A methionine at the very start of the target chain marks this site, leading into a strand flanked by an acidic helix and a short charged loop. The target is the addiction module toxin RelE from Actinomycetaceae, and the binder is an antibody Fv. All structures and binding outcomes here are computational estimates, and none has been measured.

Target sequence: MWIFQFHETGCKAVFKKFAPQQALLEDAITHALNAQLETDFVKTKLASRRTFEGLKVYECRVNTGKLPALRVAFTVRDRTVTVVYLSNHIQKSDFTHEIEAFLK

Starting Fv: VH: EVKLVESGGGLVKPGGSLKLSCAASGFTFSSLAMSWVRQTPEKRLEWVVSITSGGRADYLDSVKGRFTVSRDNARNILYLQMTSLRSEDTAMYFCARNQYLPGSGNFSMDVWGAGTSVTVSS VL: DVLMTQTPLSLPVSLGDQASISCRSSQTLLQPGISLSADWFLQKPGQSPKLLIYKTSIRFSGVPDRFSGSGSGTDFTLKISRVEAEDLGVYYCFQILSPHFTFGGGTKLEIK

Modelled complex:
């Protein structure tokens, strides 16, 4: 069973921007990542060539229903999924710039 | 009403085998992860194994290679095949469902069965 | 490798007392920006455990508001503002942060 954690610094801006709905965002992100990992982790793209604490950083787009879609960067170790970065900028080029600055 | 009913416990000798069942009703069993948790005679709770809706399993280290969890999503039954049983496996065995609860961002064991007793003794 | 240490092991109370139960994780090296969380269960005599509190502080459906949970880092607390007879039993904390789930050893809430 997958265990989910959210990195405080990397998630802070999105959670602050959507503060009334942070719990809904966490639920949507967890549900989407669980489905991705259970069905086809192999198709999950890397967010960057850079690593986070020695781990590969994966990315996917998450639909949140009535809230704007997000891009999510995450690592996997054992059964723990750590969401290291969130962005509401869903274009790949914008997200790559943000995540590489964060991982630097 | 969400309900979980365990069965298949009993008395076995060390080295023996048992297969536990957990019959589920009142929810969409095939969409949720499930867990087995045991309670020792000393009343200590130990997580034993979890299985995802897709059949991926994670085990307590001391039972790896001896216990196998499986699920029949068509019949809504969770199984635990136990082999090479040891005296330290003596416990009440509960099944529990793992549910997304509002605002958690994770799973919690929100419904438990009443348990089935396993005694491993000479 | 994570242990959850509960204190006290036994908590004798009079009805109407406030009760406080502590749970500490042995995880000493947390990544900056990662917080632990805990679930709390009550097992009444002759029953299976029932969920009370999840994600440290959220009451499960139907749990009275006299129960509250708090914590940060590795330290978690369950409080009962006014103990009632139906609250008696064994309380377990449970951590979901590590790759393996770990219960505390239990705290028995009982009448003086």
């Amino acid at each position: 069973m997958w265990i989910f954690q959210f990195h405080e610094t990397g998630c802070k801006a999105v959670f602050k921007k959507f503060a009334p709905q942070q719990a809904l965002l966490e639920d949507a992100i967890t549900h989407a990542l669980n489905a991705q990992l259970e069905t086809d982790f192999v198709k999950t793209k890397l967010a960057s060539r850079r690593t986070f604490e020695g781990l590969k950083v994966y990315e996917c787009r998450v639909n949140t229903g009535k809230l704007p879609a997000l891009r999510v960067a995450f690592t996997v170790r054992d059964r723990t999924v750590t969401v290291v970065y969130l962005s509401n900028h869903i274009q790949k080029s914008d997200f790559t710039h943000e995540i590489e600055a964060f991982l630097k | 009403e969400v309900k979980l009913v365990e069965s298949g416990g009993g008395l076995v000798k060390p080295g023996g085998s048992l297969k536990l069942s957990c019959a589920a009703s009142g929810f969409t069993f095939s969409s949720l992860a499930m867990s087995w948790v045991r309670q020792t005679p000393e009343k200590r709770l130990e997580w034993v194994v979890s299985i995802t809706s897709g059949g991926r399993a994670d085990y307590l280290d001391s039972v790896k290679g001896r216990f196998t969890v499986s699920r029949d999503n068509a019949r809504n039954i969770l199984y635990l095949q136990m082999t090479s049983l040891r005296s330290e496996d003596t416990a009440m065995y509960f099944c529990a469902r793992n549910q997304y609860l509002p605002g958690s961002g994770n799973f919690s064991m929100d419904v438990w069965g009443a348990g089935t007793s396993v005694t491993v003794s000479s | 490798d994570v242990l959850m240490t509960q204190t006290p092991l036994s908590l004798p109370v009079s009805l109407g007392d406030q009760a406080s139960i502590s749970c500490r994780s042995s995880q000493t090296l947390l990544q900056p920006g990662i917080s632990l969380s805990a679930d709390w269960f009550l097992q009444k005599p002759g029953q299976s455990p029932k969920l009370l509190i999840y994600k440290t502080s959220i009451r499960f459906s139907g749990v009275p508001d006299r129960f509250s949970g708090s914590g940060s880092g590795t330290d978690f607390t369950l409080k009962i503002s006014r103990v009632e007879a139906e609250d008696l039993g064994v309380y377990y904390c449970f951590q979901i942060l590590s790759p393996h789930f770990t219960f505390g050893g239990g705290t028995k809430l009982e009448i003086k």

Numbering runs sequentially along each chain rather than following an antibody scheme. Binder residues are marked VH or VL, and unmarked residues belong to RelE. Each mutant is built on, and compared with, the current lead, which is initially the starting Fv.

## Mutant 1

If VH Thr52Arg + Ala57Glu + Gly105Leu is applied, binding is predicted to go down. In the lead, VH Thr52 of CDR-H2 hydrogen-bonds to Glu38, VH Ala57 grazes Arg79, and the backbone of VH Gly105 in CDR-H3 hydrogen-bonds to Asp27 and Thr30 on the helix. All the new side chains are larger and might crowd the interface, but the mutant cannot be placed reliably, and the loss cannot be assigned to one edit.

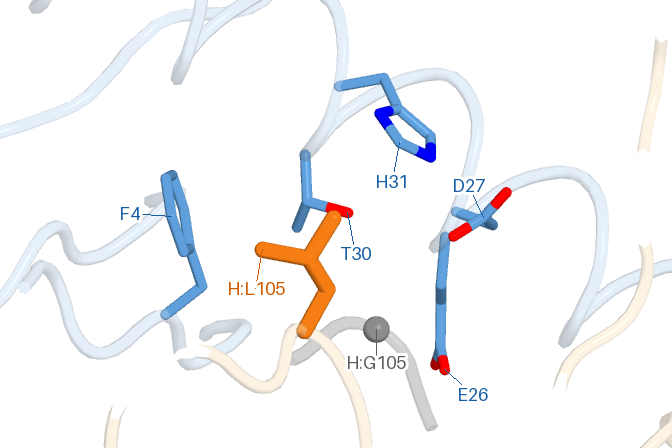
VH Gly105Leu near Phe4, Glu26, Asp27, Thr30 and His31, with the old residue in gray, the new one in orange and target residues in blue. In every panel, a dashed line is a polar contact in that particular model; a bond that most other predictions lack is treated as absent in the text.

## Mutant 2

VH Ser104Val gives a looser predicted binder than the current lead. This CDR-H3 serine only brushes Asp27, and the valine mutant has no dependable docked structure. So marginal a contact explains little, although a branched, nonpolar side chain may suit neither the glycine-rich loop nor the acidic surface opposite.

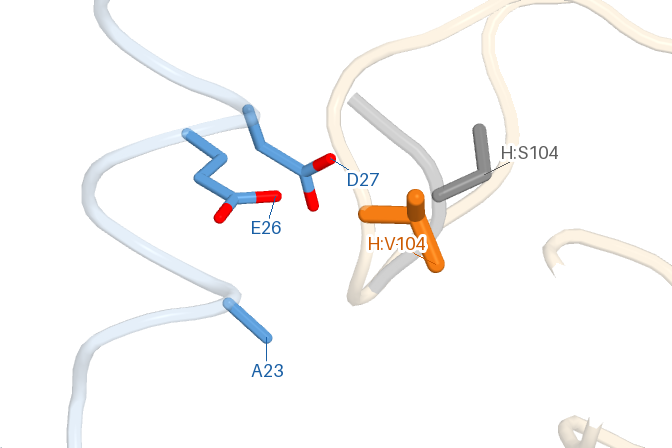
VH Ser104Val beside Ala23, Glu26 and Asp27.

## Mutant 3

The VL Ile34Leu mutant should bind less avidly than the current lead. The isoleucine, in CDR-L1, lies against Gln5 and His7, whereas leucine leaves the binding orientation uncertain. The two are equal in size and similarly hydrophobic, which suggests that the position of the branch matters here.

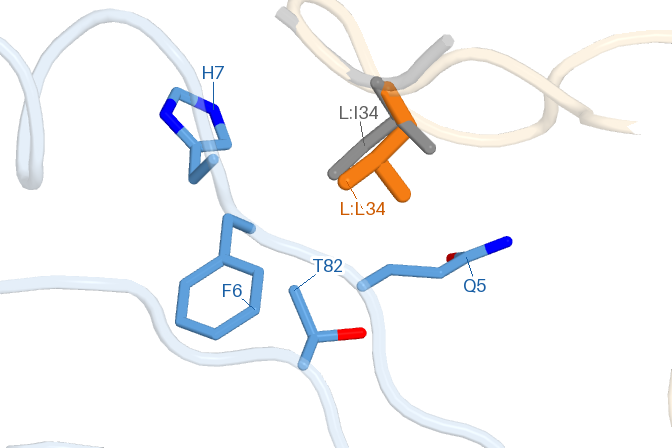
VL Ile34Leu with Gln5, Phe6, His7 and Thr82.

## Mutant 4

Predicted binding under VH Pro102Asn is impaired. The proline makes only glancing contact with Asp27, and no trustworthy complex emerges with asparagine. Its contribution may be indirect, since proline restricts the backbone and could help hold CDR-H3 in shape.

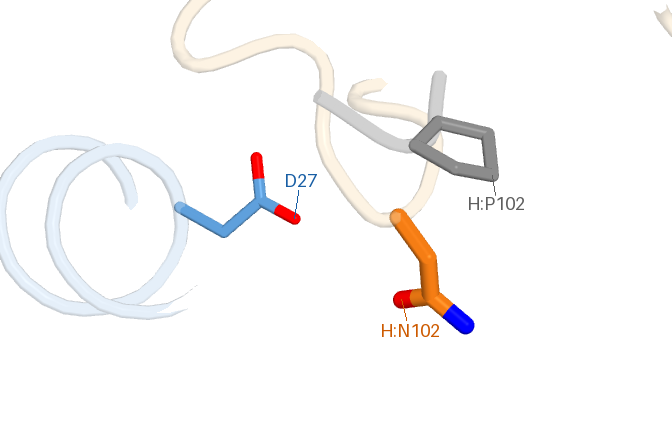
VH Pro102Asn near Asp27.

## Mutant 5

With VH Ser104Ala + VH Phe107Glu + VL Ile96Val, binding is expected to fall. In the lead, VH Phe107 rests against Met1, while VH Ser104 and VL Ile96 of CDR-L3 just reach Asp27 and Ile3, respectively. The mutant's position on RelE is unresolved. Putting a carboxylate in place of an aromatic ring beside methionine is a plausible cause, but that edit is not tested alone.

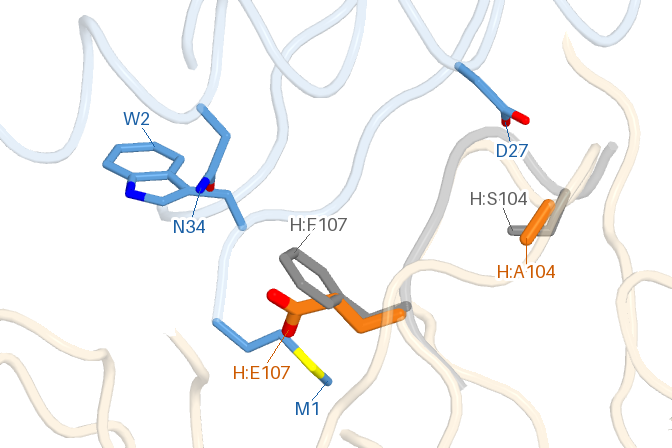
VH Phe107Glu and Ser104Ala with Met1, Trp2, Asp27 and Asn34.

## Mutant 6

VH Gly105Leu, now evaluated alone, yields a weaker predicted binder. The glycine backbone bonds to Asp27 and Thr30, and with leucine the complex can no longer be modelled with confidence. Glycine probably allows a close approach or a backbone turn that leucine hinders. This edit could by itself account for the direction of mutant 1.

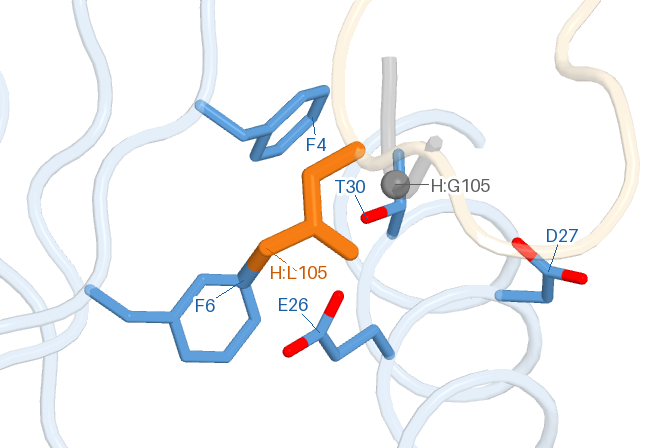
VH Gly105Leu among Phe4, Phe6, Glu26, Asp27 and Thr30.

## Mutant 7

The VH Asn106Phe + VL Leu97Tyr + VL Ser98Asn mutant should bind less well than the current lead. VH Asn106 lies against Phe4 and hydrogen-bonds to its backbone, while the two CDR-L3 residues lightly touch Ile3 and Thr80. No reliable arrangement is found for the mutant. A phenylalanine side chain cannot supply that hydrogen bond, though the accompanying edits may also contribute.

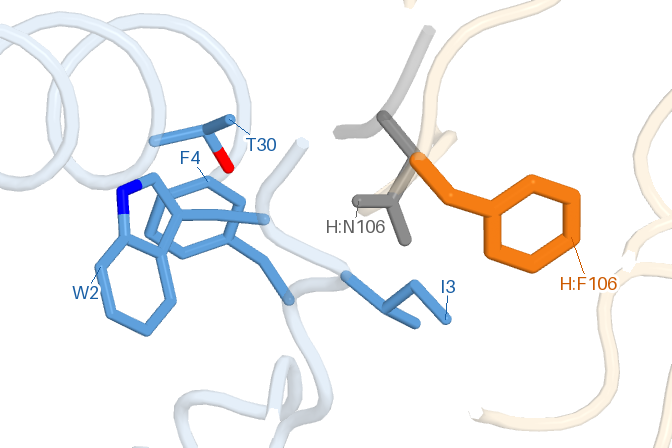
VH Asn106Phe with Trp2, Ile3, Phe4 and Thr30.

## Mutant 8

Under VL Ile34Gly, modelled binding is impaired. Glycine removes the side chain that covers Gln5 and His7, and the docking becomes uncertain. Together with the leucine result, this suggests that the position needs both the bulk and the particular shape of isoleucine.

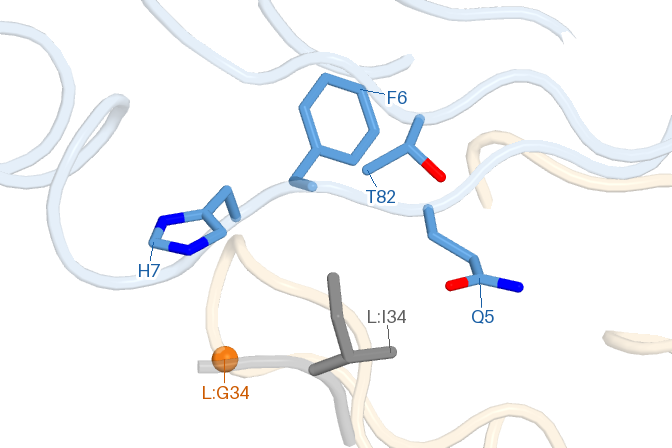
VL Ile34Gly, overlaid on the earlier design's pose, with Gln5, Phe6, His7 and Thr82.

## Mutant 9

If VL Ser35Ile is applied, binding is predicted to go up. This CDR-L1 serine has no persistent target contact. Isoleucine settles against Phe6, Glu8 and Phe15, and its backbone hydrogen-bonds to that of Phe6. The gain probably comes from covering an aromatic patch while pairing with the strand's edge.

Elsewhere, VH Tyr100 gains a hydrogen bond to the Trp2 backbone, and VL Ser98 gains one to Thr80. VH Thr52 lets go of Glu38, and VH Asp58 loses its bond to the Met1 backbone. This mutant becomes the current lead.

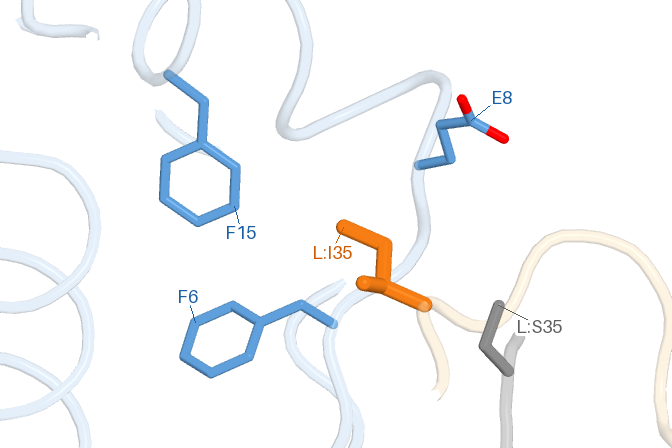
VL Ser35Ile with Phe6, Glu8 and Phe15.

## Mutant 10

VH Gly105Asp produces a far looser predicted binder than the current lead. The glycine backbone here bonds to Thr30, whereas the aspartate mutant has no credible placement. Besides giving up glycine's compactness and flexibility, the edit brings negative charge toward Glu26 and Asp27, which may explain why the penalty is so large.

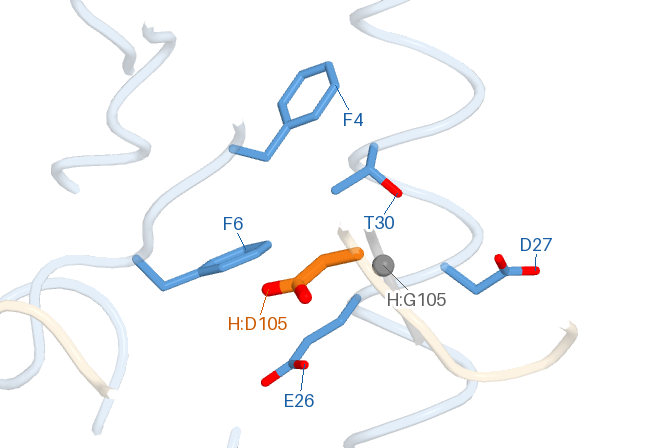
VH Gly105Asp among Phe4, Phe6, Glu26, Asp27 and Thr30.

## Mutant 11

The VH Tyr100Lys mutant should bind more avidly than the current lead. In CDR-H3, the tyrosine's hydrogen bond to the Trp2 backbone gives way to one from lysine to Thr30. That exchange alone does not clearly explain the gain. A flexible, positive side chain may complement the acidic helix, although no salt bridge appears in this model. The edit is carried forward with VL Ser35Ile.

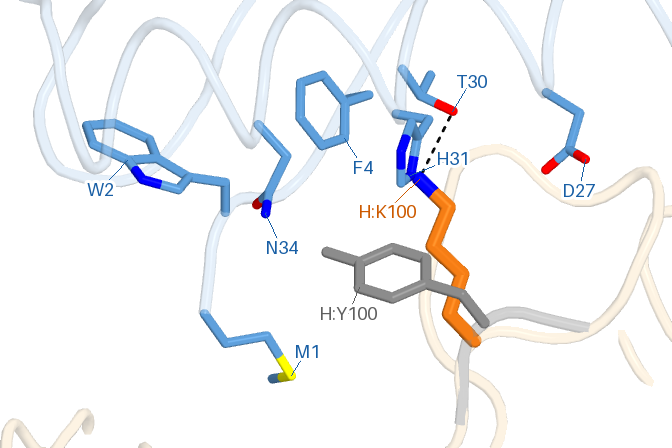
VH Tyr100Lys with Met1, Trp2, Phe4, Asp27, Thr30, His31 and Asn34.

## Mutant 12

Computed binding under VH Asn98Met + Gly103Thr + Gly105Arg is impaired. VH Met98 touches Met1 as the asparagine did, and the two former glycines, only loosely engaged in this lead, make fuller contact. VH Thr103 meets Ala23, while VH Arg105 lies along Phe6 and forms a salt bridge with Glu26. VH Lys100 trades its Thr30 bond for a salt bridge with Asp27.

These seemingly favorable contacts do not explain the decline. Replacing the glycines may strain the loop, but the edits cannot be separated.

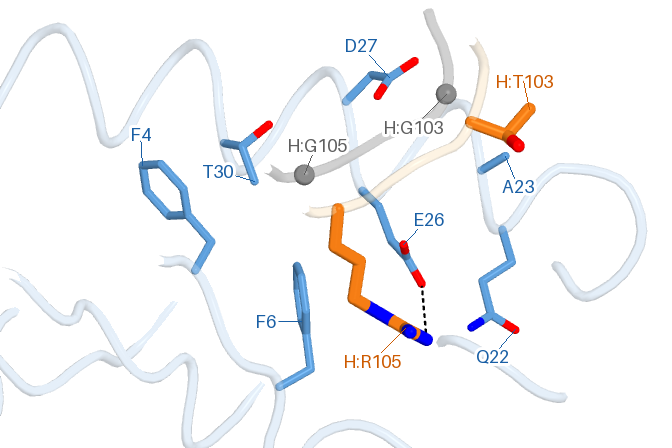
VH Gly105Arg and Gly103Thr with Phe4, Phe6, Gln22, Ala23, Glu26, Asp27 and Thr30.

## Mutant 13

With VL Gly33His, binding is expected to stay about flat. The backbone hydrogen bond from this CDR-L1 position to the Glu8 backbone survives, and the new ring leans against His7. The position apparently works through its main chain, with room for a histidine but no clear benefit from it. The lead keeps its glycine.

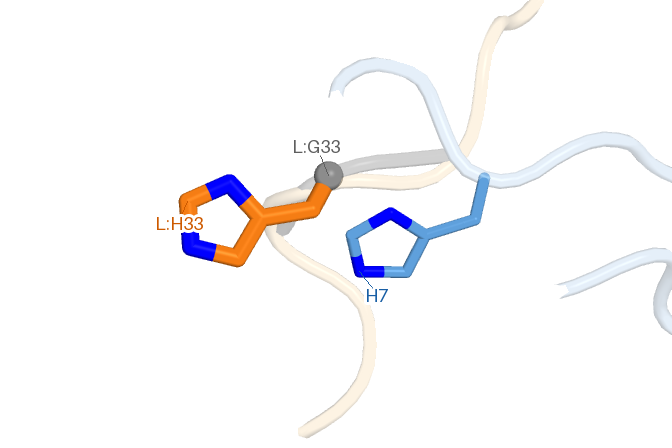
VL Gly33His beside His7.

## Mutant 14

VH Gly105Arg + VH Phe107Asp + VL Ser98Lys makes a much weaker predicted binder. In the lead, VH Gly105 skims Phe4 and Thr30, VH Phe107 contacts Met1, and VL Ser98 hydrogen-bonds to Thr80. The mutant cannot be docked convincingly. VH Arg105 was compatible with a defined complex in mutant 12, so suspicion falls more on the acid beside Met1 or the long lysine beside Thr80, though neither is isolated.

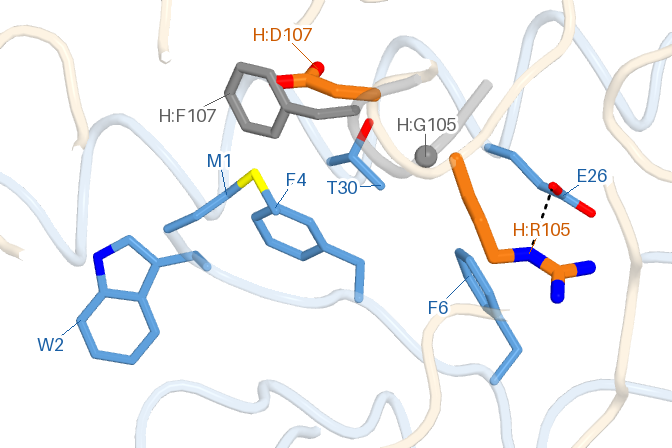
VH Gly105Arg and Phe107Asp with Met1, Trp2, Phe4, Phe6, Glu26 and Thr30.

## Mutant 15

The VH Thr52Asp + VL Pro99Phe + VL His100Lys mutant should bind far more avidly than the current lead. VH Thr52 by now rests against Met1, and aspartate keeps that contact while adding a hydrogen bond to the Met1 backbone. In CDR-L3, VL Pro99 has no lasting contact in this lead, but phenylalanine reaches Met1, Ile3 and Arg79. Neither histidine nor lysine at VL position 100 engages RelE steadily.

VL Ser98 also exchanges its Thr80 hydrogen bond for one from its backbone to Gln5, and VH Asn98 leaves Met1. Aromatic cover and a polar anchor around the chain's first residue offer a plausible explanation, but the credit belongs to the combination. All three edits enter the current lead.

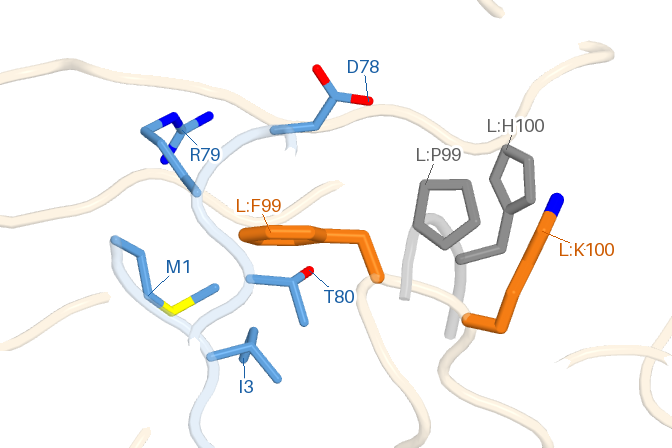
VL Pro99Phe and His100Lys with Met1, Ile3, Asp78, Arg79 and Thr80.

## Mutant 16

Under VH Asp58Gln + VH Ser104Asn + VL Ser98Thr, predicted binding is impaired. The salt bridge from VH Asp58 in CDR-H2 to Arg79 shrinks to a faint contact with glutamine. VH Asn104 gains a backbone hydrogen bond to Asp27 as VH Gly105 loses its own, and VL Thr98 keeps the serine's contacts while adding a bond to Thr80. The lost charge pair is the likeliest cost, although it is not tested separately.

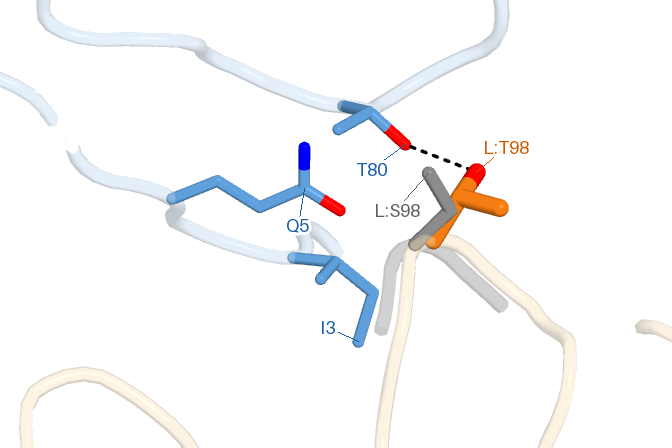
VL Ser98Thr with Ile3, Gln5 and Thr80.

## Mutant 17

If VH Gly105Ala is applied, binding is predicted to drop. The glycine's backbone hydrogen bond to Asp27 disappears, and alanine only grazes Phe4, Phe6, Glu26 and Thr30. Neighboring VH Asn106 also loses contact with Ile3. Even a methyl group seems enough to disturb the loop, consistent with the losses seen when larger residues occupy this position.

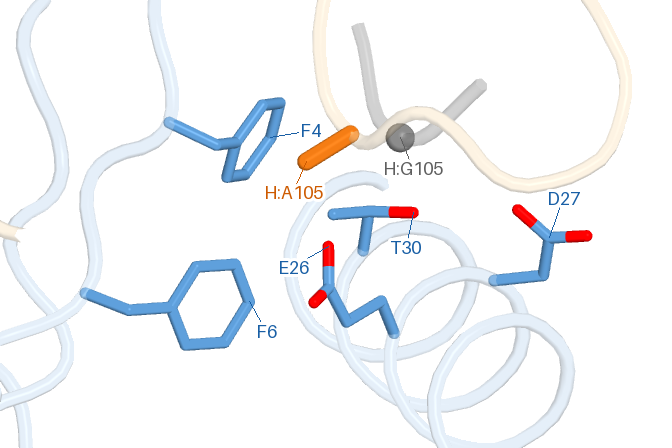
VH Gly105Ala among Phe4, Phe6, Glu26, Asp27 and Thr30.

## Mutant 18

VL Ser98Asn gives a looser predicted binder than the current lead. Asparagine keeps the backbone bond to Gln5 and adds a side-chain bond to it, but no longer sits against Thr80. VL Gln31 loses its own bond to Gln5, and both VH Asn106 and VL Phe101 withdraw from Ile3, while VH Asn98 regains Met1. The larger amide appears to displace an existing partner of Gln5 and loosen the surrounding packing.

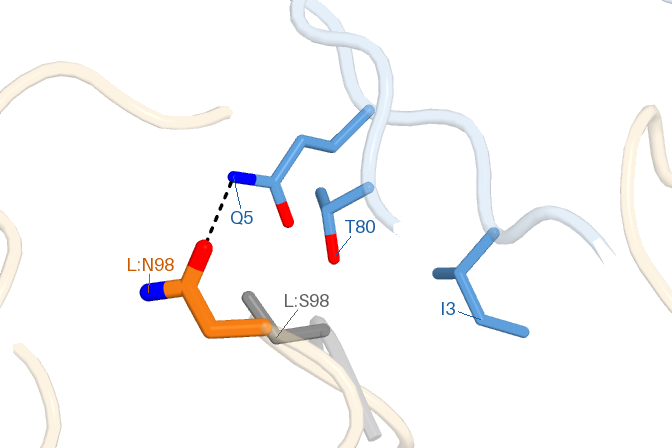
VL Ser98Asn with Ile3, Gln5 and Thr80.

## The resulting design

The best design overall is mutant 15, which carries VH Thr52Asp + Tyr100Lys and VL Ser35Ile + Pro99Phe + His100Lys. It is predicted to bind far better than the starting Fv, and its interface is modelled with confidence.

Final Fv: VH: EVKLVESGGGLVKPGGSLKLSCAASGFTFSSLAMSWVRQTPEKRLEWVVSIDSGGRADYLDSVKGRFTVSRDNARNILYLQMTSLRSEDTAMYFCARNQKLPGSGNFSMDVWGAGTSVTVSS VL: DVLMTQTPLSLPVSLGDQASISCRSSQTLLQPGIILSADWFLQKPGQSPKLLIYKTSIRFSGVPDRFSGSGSGTDFTLKISRVEAEDLGVYYCFQILSFKFTFGGGTKLEIK

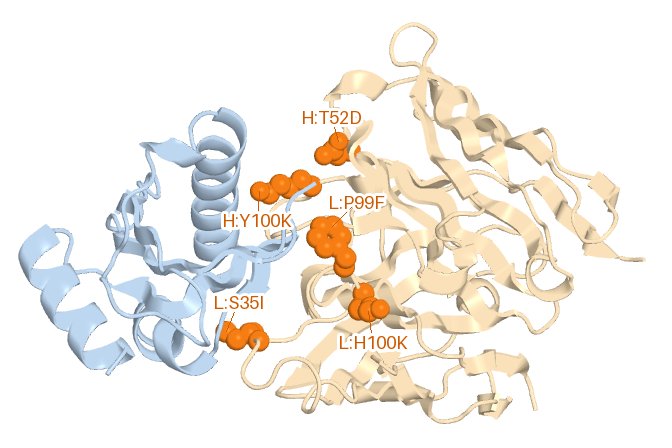
The whole final complex, with the target in pale blue, the binder in pale orange and side chains that differ from the start as orange spheres.

## What RelE asks of a binder

The predictions favor hydrophobic cover along RelE's N-terminal segment, combined with hydrogen bonds to its backbone. VH Phe107, VL Phe99 and VL Phe101 surround Met1, and the latter two join VL Ile96 against Ile3. Further along, isoleucine is favored at VL 34, against Gln5 and His7, and at VL 35, against Phe6 and Phe15. Polar side chains at VH Asp52 and VH Asn106 bond to the backbones of Met1 and Phe4, while VL Gly33 and VL Ile35 pair main chain to main chain with Glu8 and Phe6.

On the flanks, the models favor complementary charge, with VH Asp58 facing Arg79 and VL Lys55 facing Glu26. Lysine is also preferred to tyrosine at VH 100, although it has no steady contact in the final model. VH Gly103 and VH Gly105 present their backbones to Asp27, and a small serine at VL 98 fits between Gln5 and Thr80.

The predictions argue against replacing VH Gly105, especially with an acid, and against leucine or glycine at VL 34, asparagine at VH 102 or VL 98, and valine at VH 104. Acids at VH 107, phenylalanine at VH 106 and loss of the charge at VH 58 also look unfavorable, but only on the evidence of combined edits. Added contacts tend to be favored where they engage unused surface and leave the existing backbone bonds and packing in place.